# Designing a minibinder for a HicA family toxin

The target is the HicA family addiction module toxin from a Nitrososphaeria archaeon.

Target sequence: MSRLPNLSARDVAKRLHKLCFKKERQKGSRLTLGRSTGEKVTLPVHCDRELSRGVMKQVINLLEDRFNYTRPEAIEFLRTGRPLKIDCPLTY

Starting binder sequence: QFKYSNLSDKEIALFYQIANPLLDLAEDMEEKNGEYKEIYREIADEIESAIEEFDRKIQEEEEQQ

Co-folded model of the target and the binder:
């Protein structure tokens, strides 16, 4: 379980939707997802090409810092789509 | 002096957290400011190139370990 998962921007966006991220902006090949509490991440969308390791590390760091996941929990969430902590605001 | 292979995961994440909003701002300024449109487009292109180079270097360094 030590390797980063091989996910596309679409895969990660689908996972983050379960944590109440939604599309805020798409310009060219850049997709920005945001949450009403201020979290944002920008993903390069190149068809179904897998995201770079740098971009995946950004996503993992977001889960660790803002959702208090450990690194294994963040990786498992990205692999399965099952959030450990559901904390969606009721209003935007 | 900047060495990609020595960056922690938090430092890598910080780069994207700074660079992507700056790119968004430059593109917003380009759309809003017709007189300065070309300058803001140039700024946006430089930021985008920096992000792409950062991606490439991080990927290459991890594949070479």
């Amino acid at each position: 379980m030590s390797r980063l998962p091989n996910l596309s921007a679409r895969d990660v966006a689908k996972r983050l939707h379960k944590l109440c991220f939604k599309k805020e902006r798409q310009k060219g090949s850049r997709l920005t997802l945001g949450r009403s509490t201020g979290e944002k991440v920008t993903l390069p969308v190149h068809c179904d090409r897998e995201l770079s390791r740098g971009v995946m590390k950004q996503v993992i760091n977001l889960l660790e810092d803002r959702f208090n996941y450990t690194r294994p929990e963040a990786i498992e969430f990205l692999r399965t789509g099952r959030p450990l902590k559901i904390d969606c605001p009721l209003t935007y | 002096q900047f060495k990609y292979s020595n960056l922690s995961d938090k430092e890598i994440a910080l780069f994207y957290q700074i660079a992507n909003p700056l790119l968004d701002l430059a593109e917003d300024m380009e759309e809003k400011n017709g007189e300065y449109k070309e300058i803001y487009r140039e700024i946006a292109d430089e930021i985008e190139s920096a992000i792409e180079e950062f991606d490439r270097k991080i990927q290459e360094e991890e594949e070479q370990q």

Every structure and binding effect here is predicted by computation, and none is measured in an experiment.

## 1. Leu23 to Val

Leu23, in the binder's first helix, rests against Arg30 on a target strand. Leu23 to Val: keep or toss, binding-wise?

Keep; predicted binding improves, and this becomes the working design. Val23 still touches Arg30, which now also hydrogen bonds to the binder's Asn20 and meets its Glu48, while binder Ile12 loses touch with target Lys57. The shorter side chain may give the arginine room to settle among these partners.

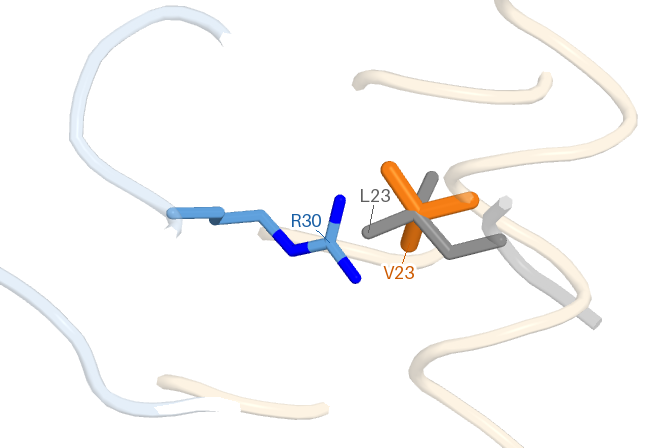
Leu23 to Val beside target Arg30, with the old side chain in gray, the new one in orange and target residues in blue. Throughout, dashed lines are the polar contacts of just the one model drawn; the text follows the consensus of the predictions, so the two can differ.

## 2. Asp55 to Val

Asp55, in the binder's second helix, lies against Ser52 in a target loop. Does Asp55 to Val favour or disfavour binding?

It strongly disfavours predicted binding and is dropped. The variant has no reliable modelled placement on the target. A small polar group may be needed beside the serine, though there are no new contacts to confirm this.

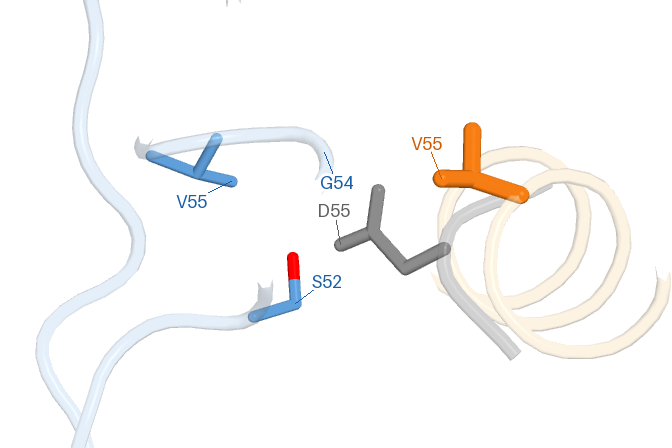
Asp55 to Val near target Ser52, Gly54 and Val55.

## 3. Val23 to Asp

The binder's Val23 offers a nonpolar surface to target Arg30. Would the Val23 to Asp variant outcompete the working design?

No, it is predicted to lose badly, so valine stays. No convincing complex emerges. An acid beside an arginine looks attractive, but this position probably needs hydrocarbon contact, which both leucine and valine supply.

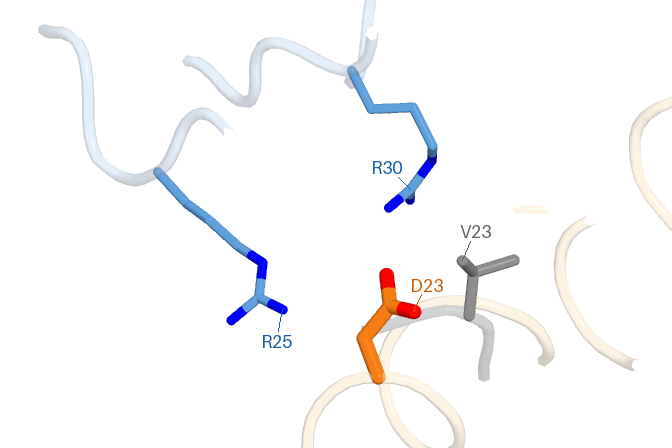
Val23 to Asp, overlaid on the working design's pose, with target Arg25 and Arg30.

## 4. Asp55 to Tyr

Back in the second helix, binder Asp55 touches target Ser52. Would you expect Asp55 to Tyr to help the binder engage the target?

No, it should greatly hinder engagement, and aspartate stays. Again the binder's position is uncertain. Valine and tyrosine differ widely in size, but both remove the carboxylate, so that compact charged group may be what matters.

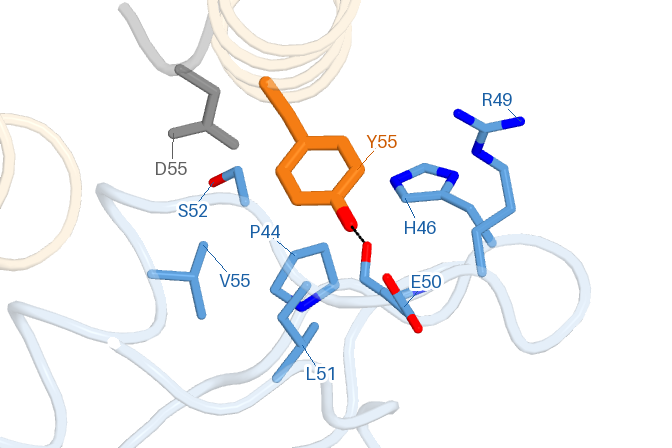
Asp55 to Tyr with nearby target residues, including His46, Leu51, Ser52 and Val55.

## 5. Gln59 to Glu

Gln59, in the binder's second helix, leans on target Arg53 and hydrogen bonds to its backbone. Gln59 to Glu: keep or toss?

Toss; predicted binding worsens. Glu59 retains those contacts and adds target Ser52. Elsewhere, binder Asp9 gains a salt bridge to target Lys57, and binder Ile58 leaves target Gly54. That lost packing may contribute, but the contacts give no clear explanation.

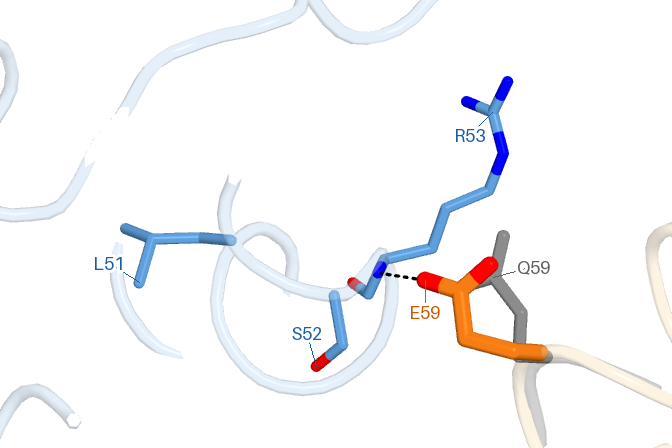
Gln59 to Glu beside target Leu51, Ser52 and Arg53.

## 6. Ala13 to His

Ala13, in the binder's first helix, nestles against Gln58 and Asn61 on a target helix. Does Ala13 to His favour or disfavour binding?

It heavily disfavours binding in the prediction and is discarded. No dependable bound arrangement is found. Alanine's methyl group lets helices approach closely, and a ring probably cannot fit in the same space.

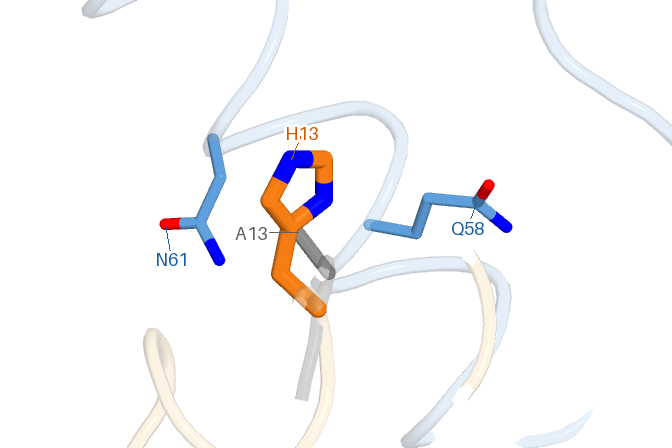
Ala13 to His facing target Gln58 and Asn61.

## 7. Glu31 to Ala

Glu31, far along the binder's first helix, forms a salt bridge with Lys27 on a target strand. Would the Glu31 to Ala variant outcompete the working design?

No, it is expected to lose, and glutamate stays. Ala31 makes no lasting contact with the target. The binder's Ala13 and Ile58 also slip from target Gln58 and Gly54, respectively, although its Asp9 pairs with target Lys57. The missing charge pair is the likeliest cost.

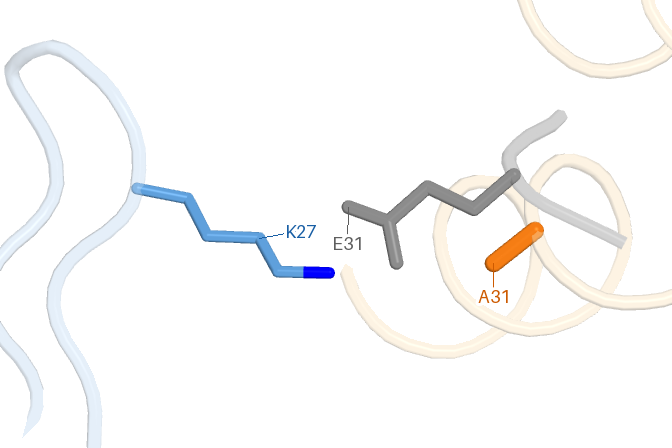
Glu31 to Ala near target Lys27.

## 8. Asp24 to Gln

Asp24, in the binder's first helix, forms salt bridges with target Arg25 and Arg30, and also has packing and a backbone hydrogen bond with Arg25. Would you expect Asp24 to Gln to help engagement?

No, predicted engagement suffers greatly, and the mutation is dropped. Gln24 keeps the packing and backbone bond but cannot form salt bridges. Binder Asn20 loses its hydrogen bonds to Arg30, and binder Ala13 leaves target Gln58. A new bridge from binder Glu48 to Arg30 apparently cannot replace an acid that holds both arginines.

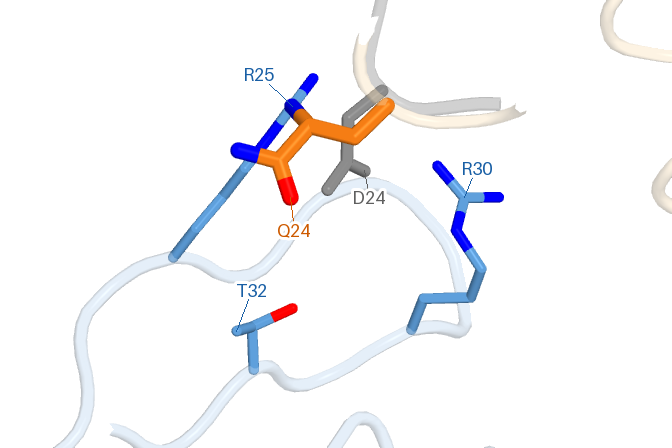
Asp24 to Gln among target Arg25, Arg30 and Thr32.

## 9. Ala13 to Asn

The binder's Ala13 sits close to target Gln58 and Asn61, both polar amides. Ala13 to Asn: keep or toss?

Toss; predicted binding is far worse, with no trustworthy docked structure. Asparagine could in principle hydrogen bond to these neighbours, but like histidine it is larger than alanine. Space seems to be the constraint.

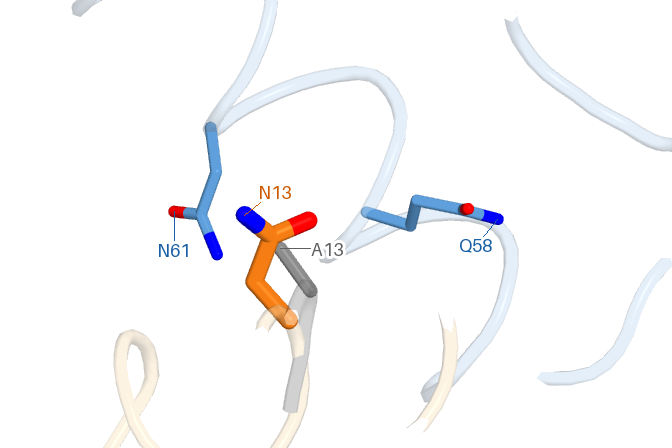
Ala13 to Asn facing target Gln58 and Asn61.

## 10. Asn20 to His

Asn20, midway along the binder's first helix, hydrogen bonds to target Arg30 and touches both it and Thr42. Does Asn20 to His favour or disfavour binding?

It sharply disfavours predicted binding, so asparagine stays. His20 touches Thr42 and bonds to its backbone but abandons Arg30. The binder's Asp24 and Glu27 lose their salt bridges to target Arg25. Binder Asp28 gains one to target Lys27, and binder Glu48 trades packing on Arg30 for a bridge. The ring appears to disturb the whole charged network.

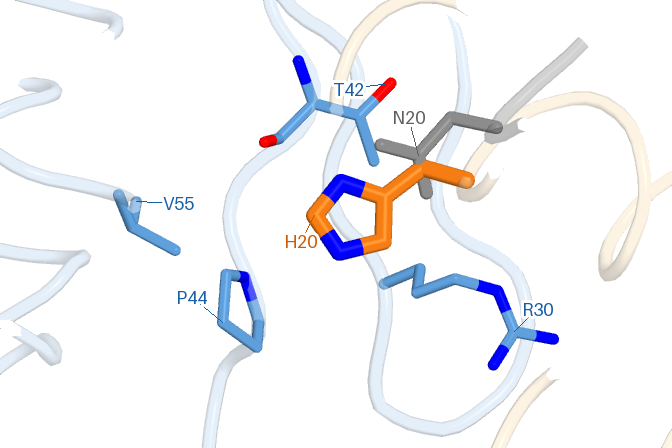
Asn20 to His with target Arg30, Thr42, Pro44 and Val55.

## 11. Ile12 to Val

Ile12, in the binder's first helix, covers Gly54 on a target helix. Would the Ile12 to Val variant outcompete the working design?

Plausibly not; they are predicted to be evenly matched, and isoleucine stays. Val12 touches both Gly54 and target Lys57. Either branched, nonpolar side chain seems adequate here.

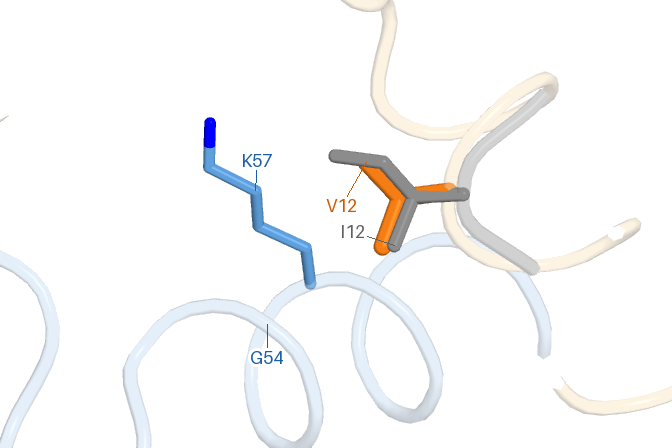
Ile12 to Val against target Gly54 and Lys57.

## 12. Asp9 to Phe

Asp9, early in the binder's first helix, touches target Lys57 and forms a salt bridge with Arg71, but also lies near the target's negative Glu64. Would you expect Asp9 to Phe to help engagement?

Yes, it should help, and the mutation joins Val23 in the working design. Phe9 lies against target Lys57, Ile60 and Arg71, and binder Ile12 regains contact with Lys57. Broad packing and relief from charge repulsion probably outweigh the lost salt bridge.

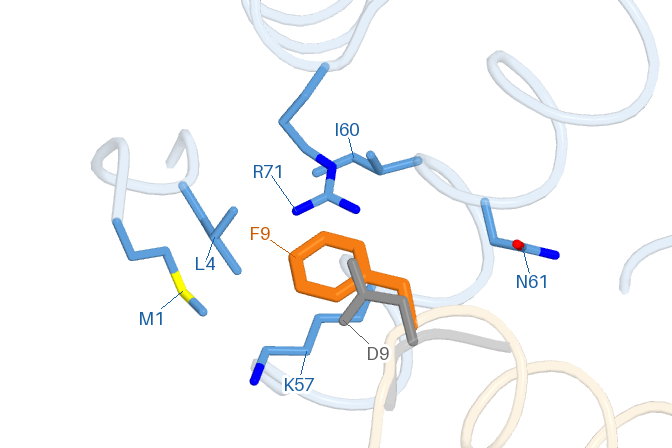
Asp9 to Phe with nearby target residues, including Lys57, Ile60, Asn61 and Arg71.

## 13. Lys10 to Arg

Lys10, next along the binder's first helix, forms a salt bridge with Asp65 on a target helix. Lys10 to Arg: keep or toss?

Toss; predicted binding worsens. Arg10 preserves the bridge, while the distant binder Ile58 loses contact with target Gly54. The bulkier tip might shift the binder, but the local contacts do not explain the decline.

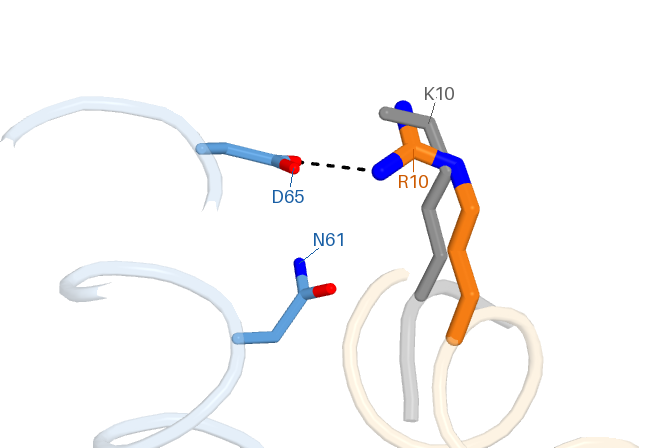
Lys10 to Arg near target Asn61 and Asp65.

## 14. Lys10 to His

Binder Lys10 still pairs with target Asp65. Does Lys10 to His favour or disfavour binding?

It does neither in the prediction, and lysine stays. His10 replaces the salt bridge with a hydrogen bond to Asp65. Together with the arginine result, this suggests that a well-placed donor matters more than positive charge.

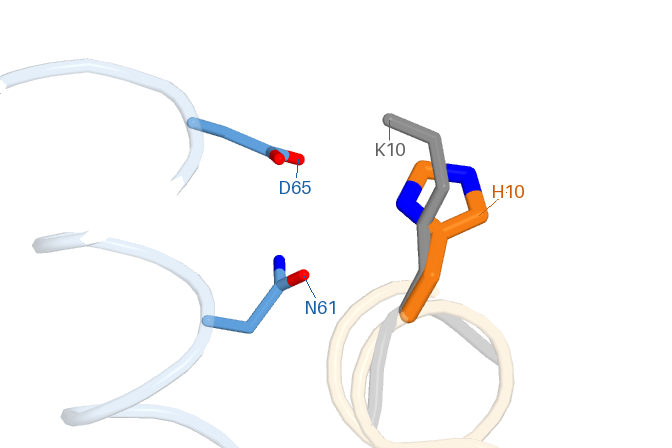
Lys10 to His near target Asn61 and Asp65.

## 15. Glu31 to Asp

Binder Glu31 supplies the negative partner for target Lys27. Would the Glu31 to Asp variant outcompete the working design?

Plausibly not; predicted binding is about equal, so glutamate stays. Asp31 keeps the salt bridge that alanine loses. The flexible lysine can probably reach an acid of either length.

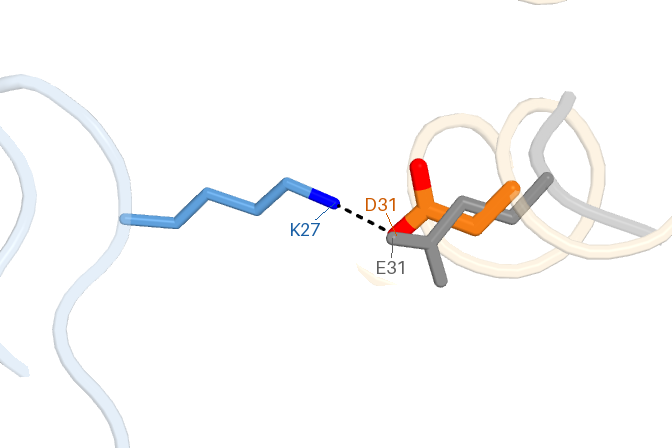
Glu31 to Asp near target Lys27.

## 16. Phe9 to Leu

The binder's Phe9 rests on target Lys57, Ile60 and Arg71. Would you expect Phe9 to Leu to help engagement?

No, it should hinder engagement severely, and phenylalanine stays. Leu9 touches the same residues plus target Asn61, so the contacts alone do not explain the drop. A flat aromatic face may suit the lysine and arginine, perhaps through cation–π attraction, in a way leucine cannot.

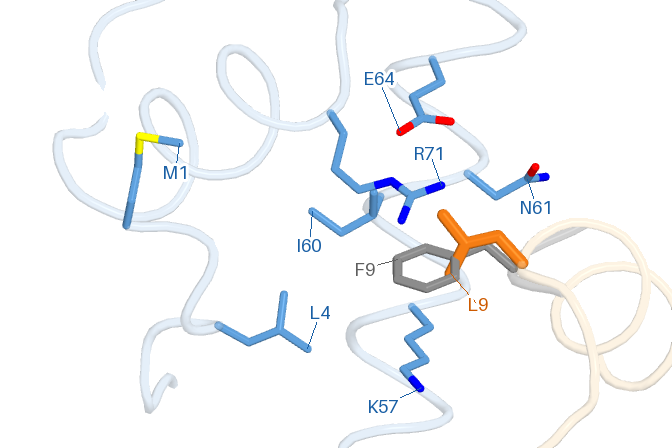
Phe9 to Leu with nearby target residues, including Lys57, Ile60, Asn61 and Arg71.

## 17. Phe9 to Gln

The patch around binder Phe9 mixes the target's nonpolar Ile60 with its charged Lys57 and Arg71. Phe9 to Gln: keep or toss?

Toss; predicted binding worsens, though less than with leucine. Gln9 touches target Lys57, Ile60 and Asn61 and hydrogen bonds to Glu64 and Arg71. Binder Ile12 leaves Lys57, and binder Tyr16 loses a hydrogen bond to the backbone of target Val55. The new polar bonds may partly make up for the missing ring.

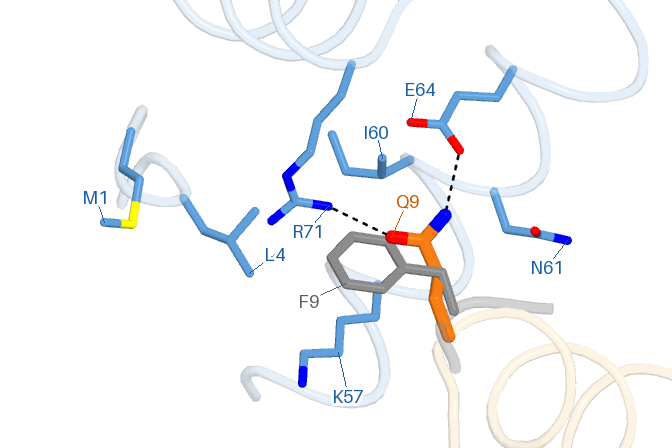
Phe9 to Gln with nearby target residues, including Lys57, Ile60, Glu64 and Arg71.

## 18. Gln59 to Asp

Binder Gln59 lies against target Arg53 and bonds to its backbone. Does Gln59 to Asp favour or disfavour binding?

It favours predicted binding and enters the working design. Asp59 keeps both interactions and adds contact with target Ser52. Glutamate makes the same contacts yet fares worse, so charge alone is no explanation. The shorter acid may fit the backbone better, although glutamate is tested before Phe9 is present.

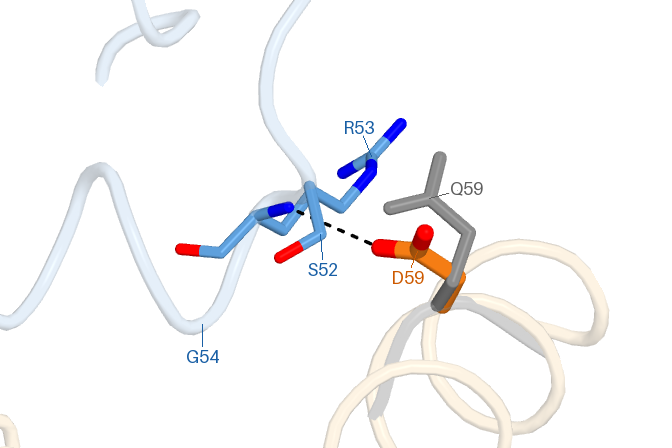
Gln59 to Asp beside target Ser52, Arg53 and Gly54.

## What this target wants from a binder

The best design carries Leu23 to Val, Asp9 to Phe and Gln59 to Asp, and is predicted to bind far better than the start, with a confidently modelled interface.

Final binder sequence: QFKYSNLSFKEIALFYQIANPLVDLAEDMEEKNGEYKEIYREIADEIESAIEEFDRKIDEEEEQQ

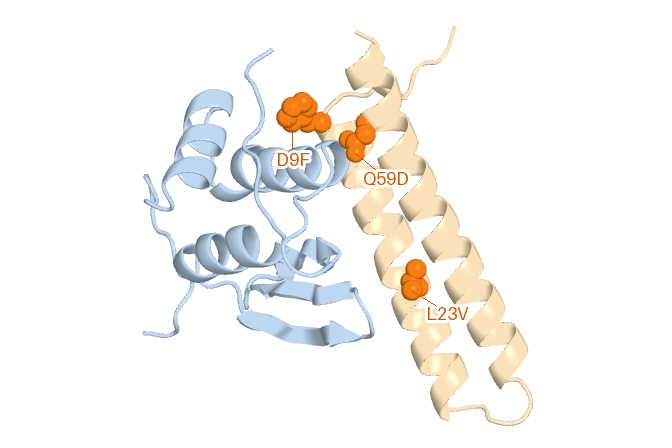
The whole final complex, with the target in pale blue, the binder in pale orange and side chains that differ from the start as orange spheres.

Against the target's helices, the predictions favour an aromatic ring at binder position 9, lysine or histidine at 10, isoleucine or valine at 12, and tiny alanine at 13. Binder Tyr16, never varied, covers target Gly54, Val55 and Gln58.

Against the target's strands, they favour a network around Arg25, Lys27 and Arg30: the binder's Asn20, a small nonpolar residue at 23, Asp24 and either acid at 31. Binder Glu27 and Asp28 add untested salt bridges.

Near target Ser52 and Arg53, they favour aspartate at binder positions 55 and 59. The untested binder Ile58 covers target Gly54, and binder Glu62 pairs with target Arg53 and Lys57.

The predictions argue against enlarging binder position 13, putting histidine at 20 or an acid at 23, and removing the charge at 24, 31 or 55. Even mild-looking swaps, such as leucine at 9, arginine at 10 or glutamate at 59, can weaken predicted binding while keeping their local contacts.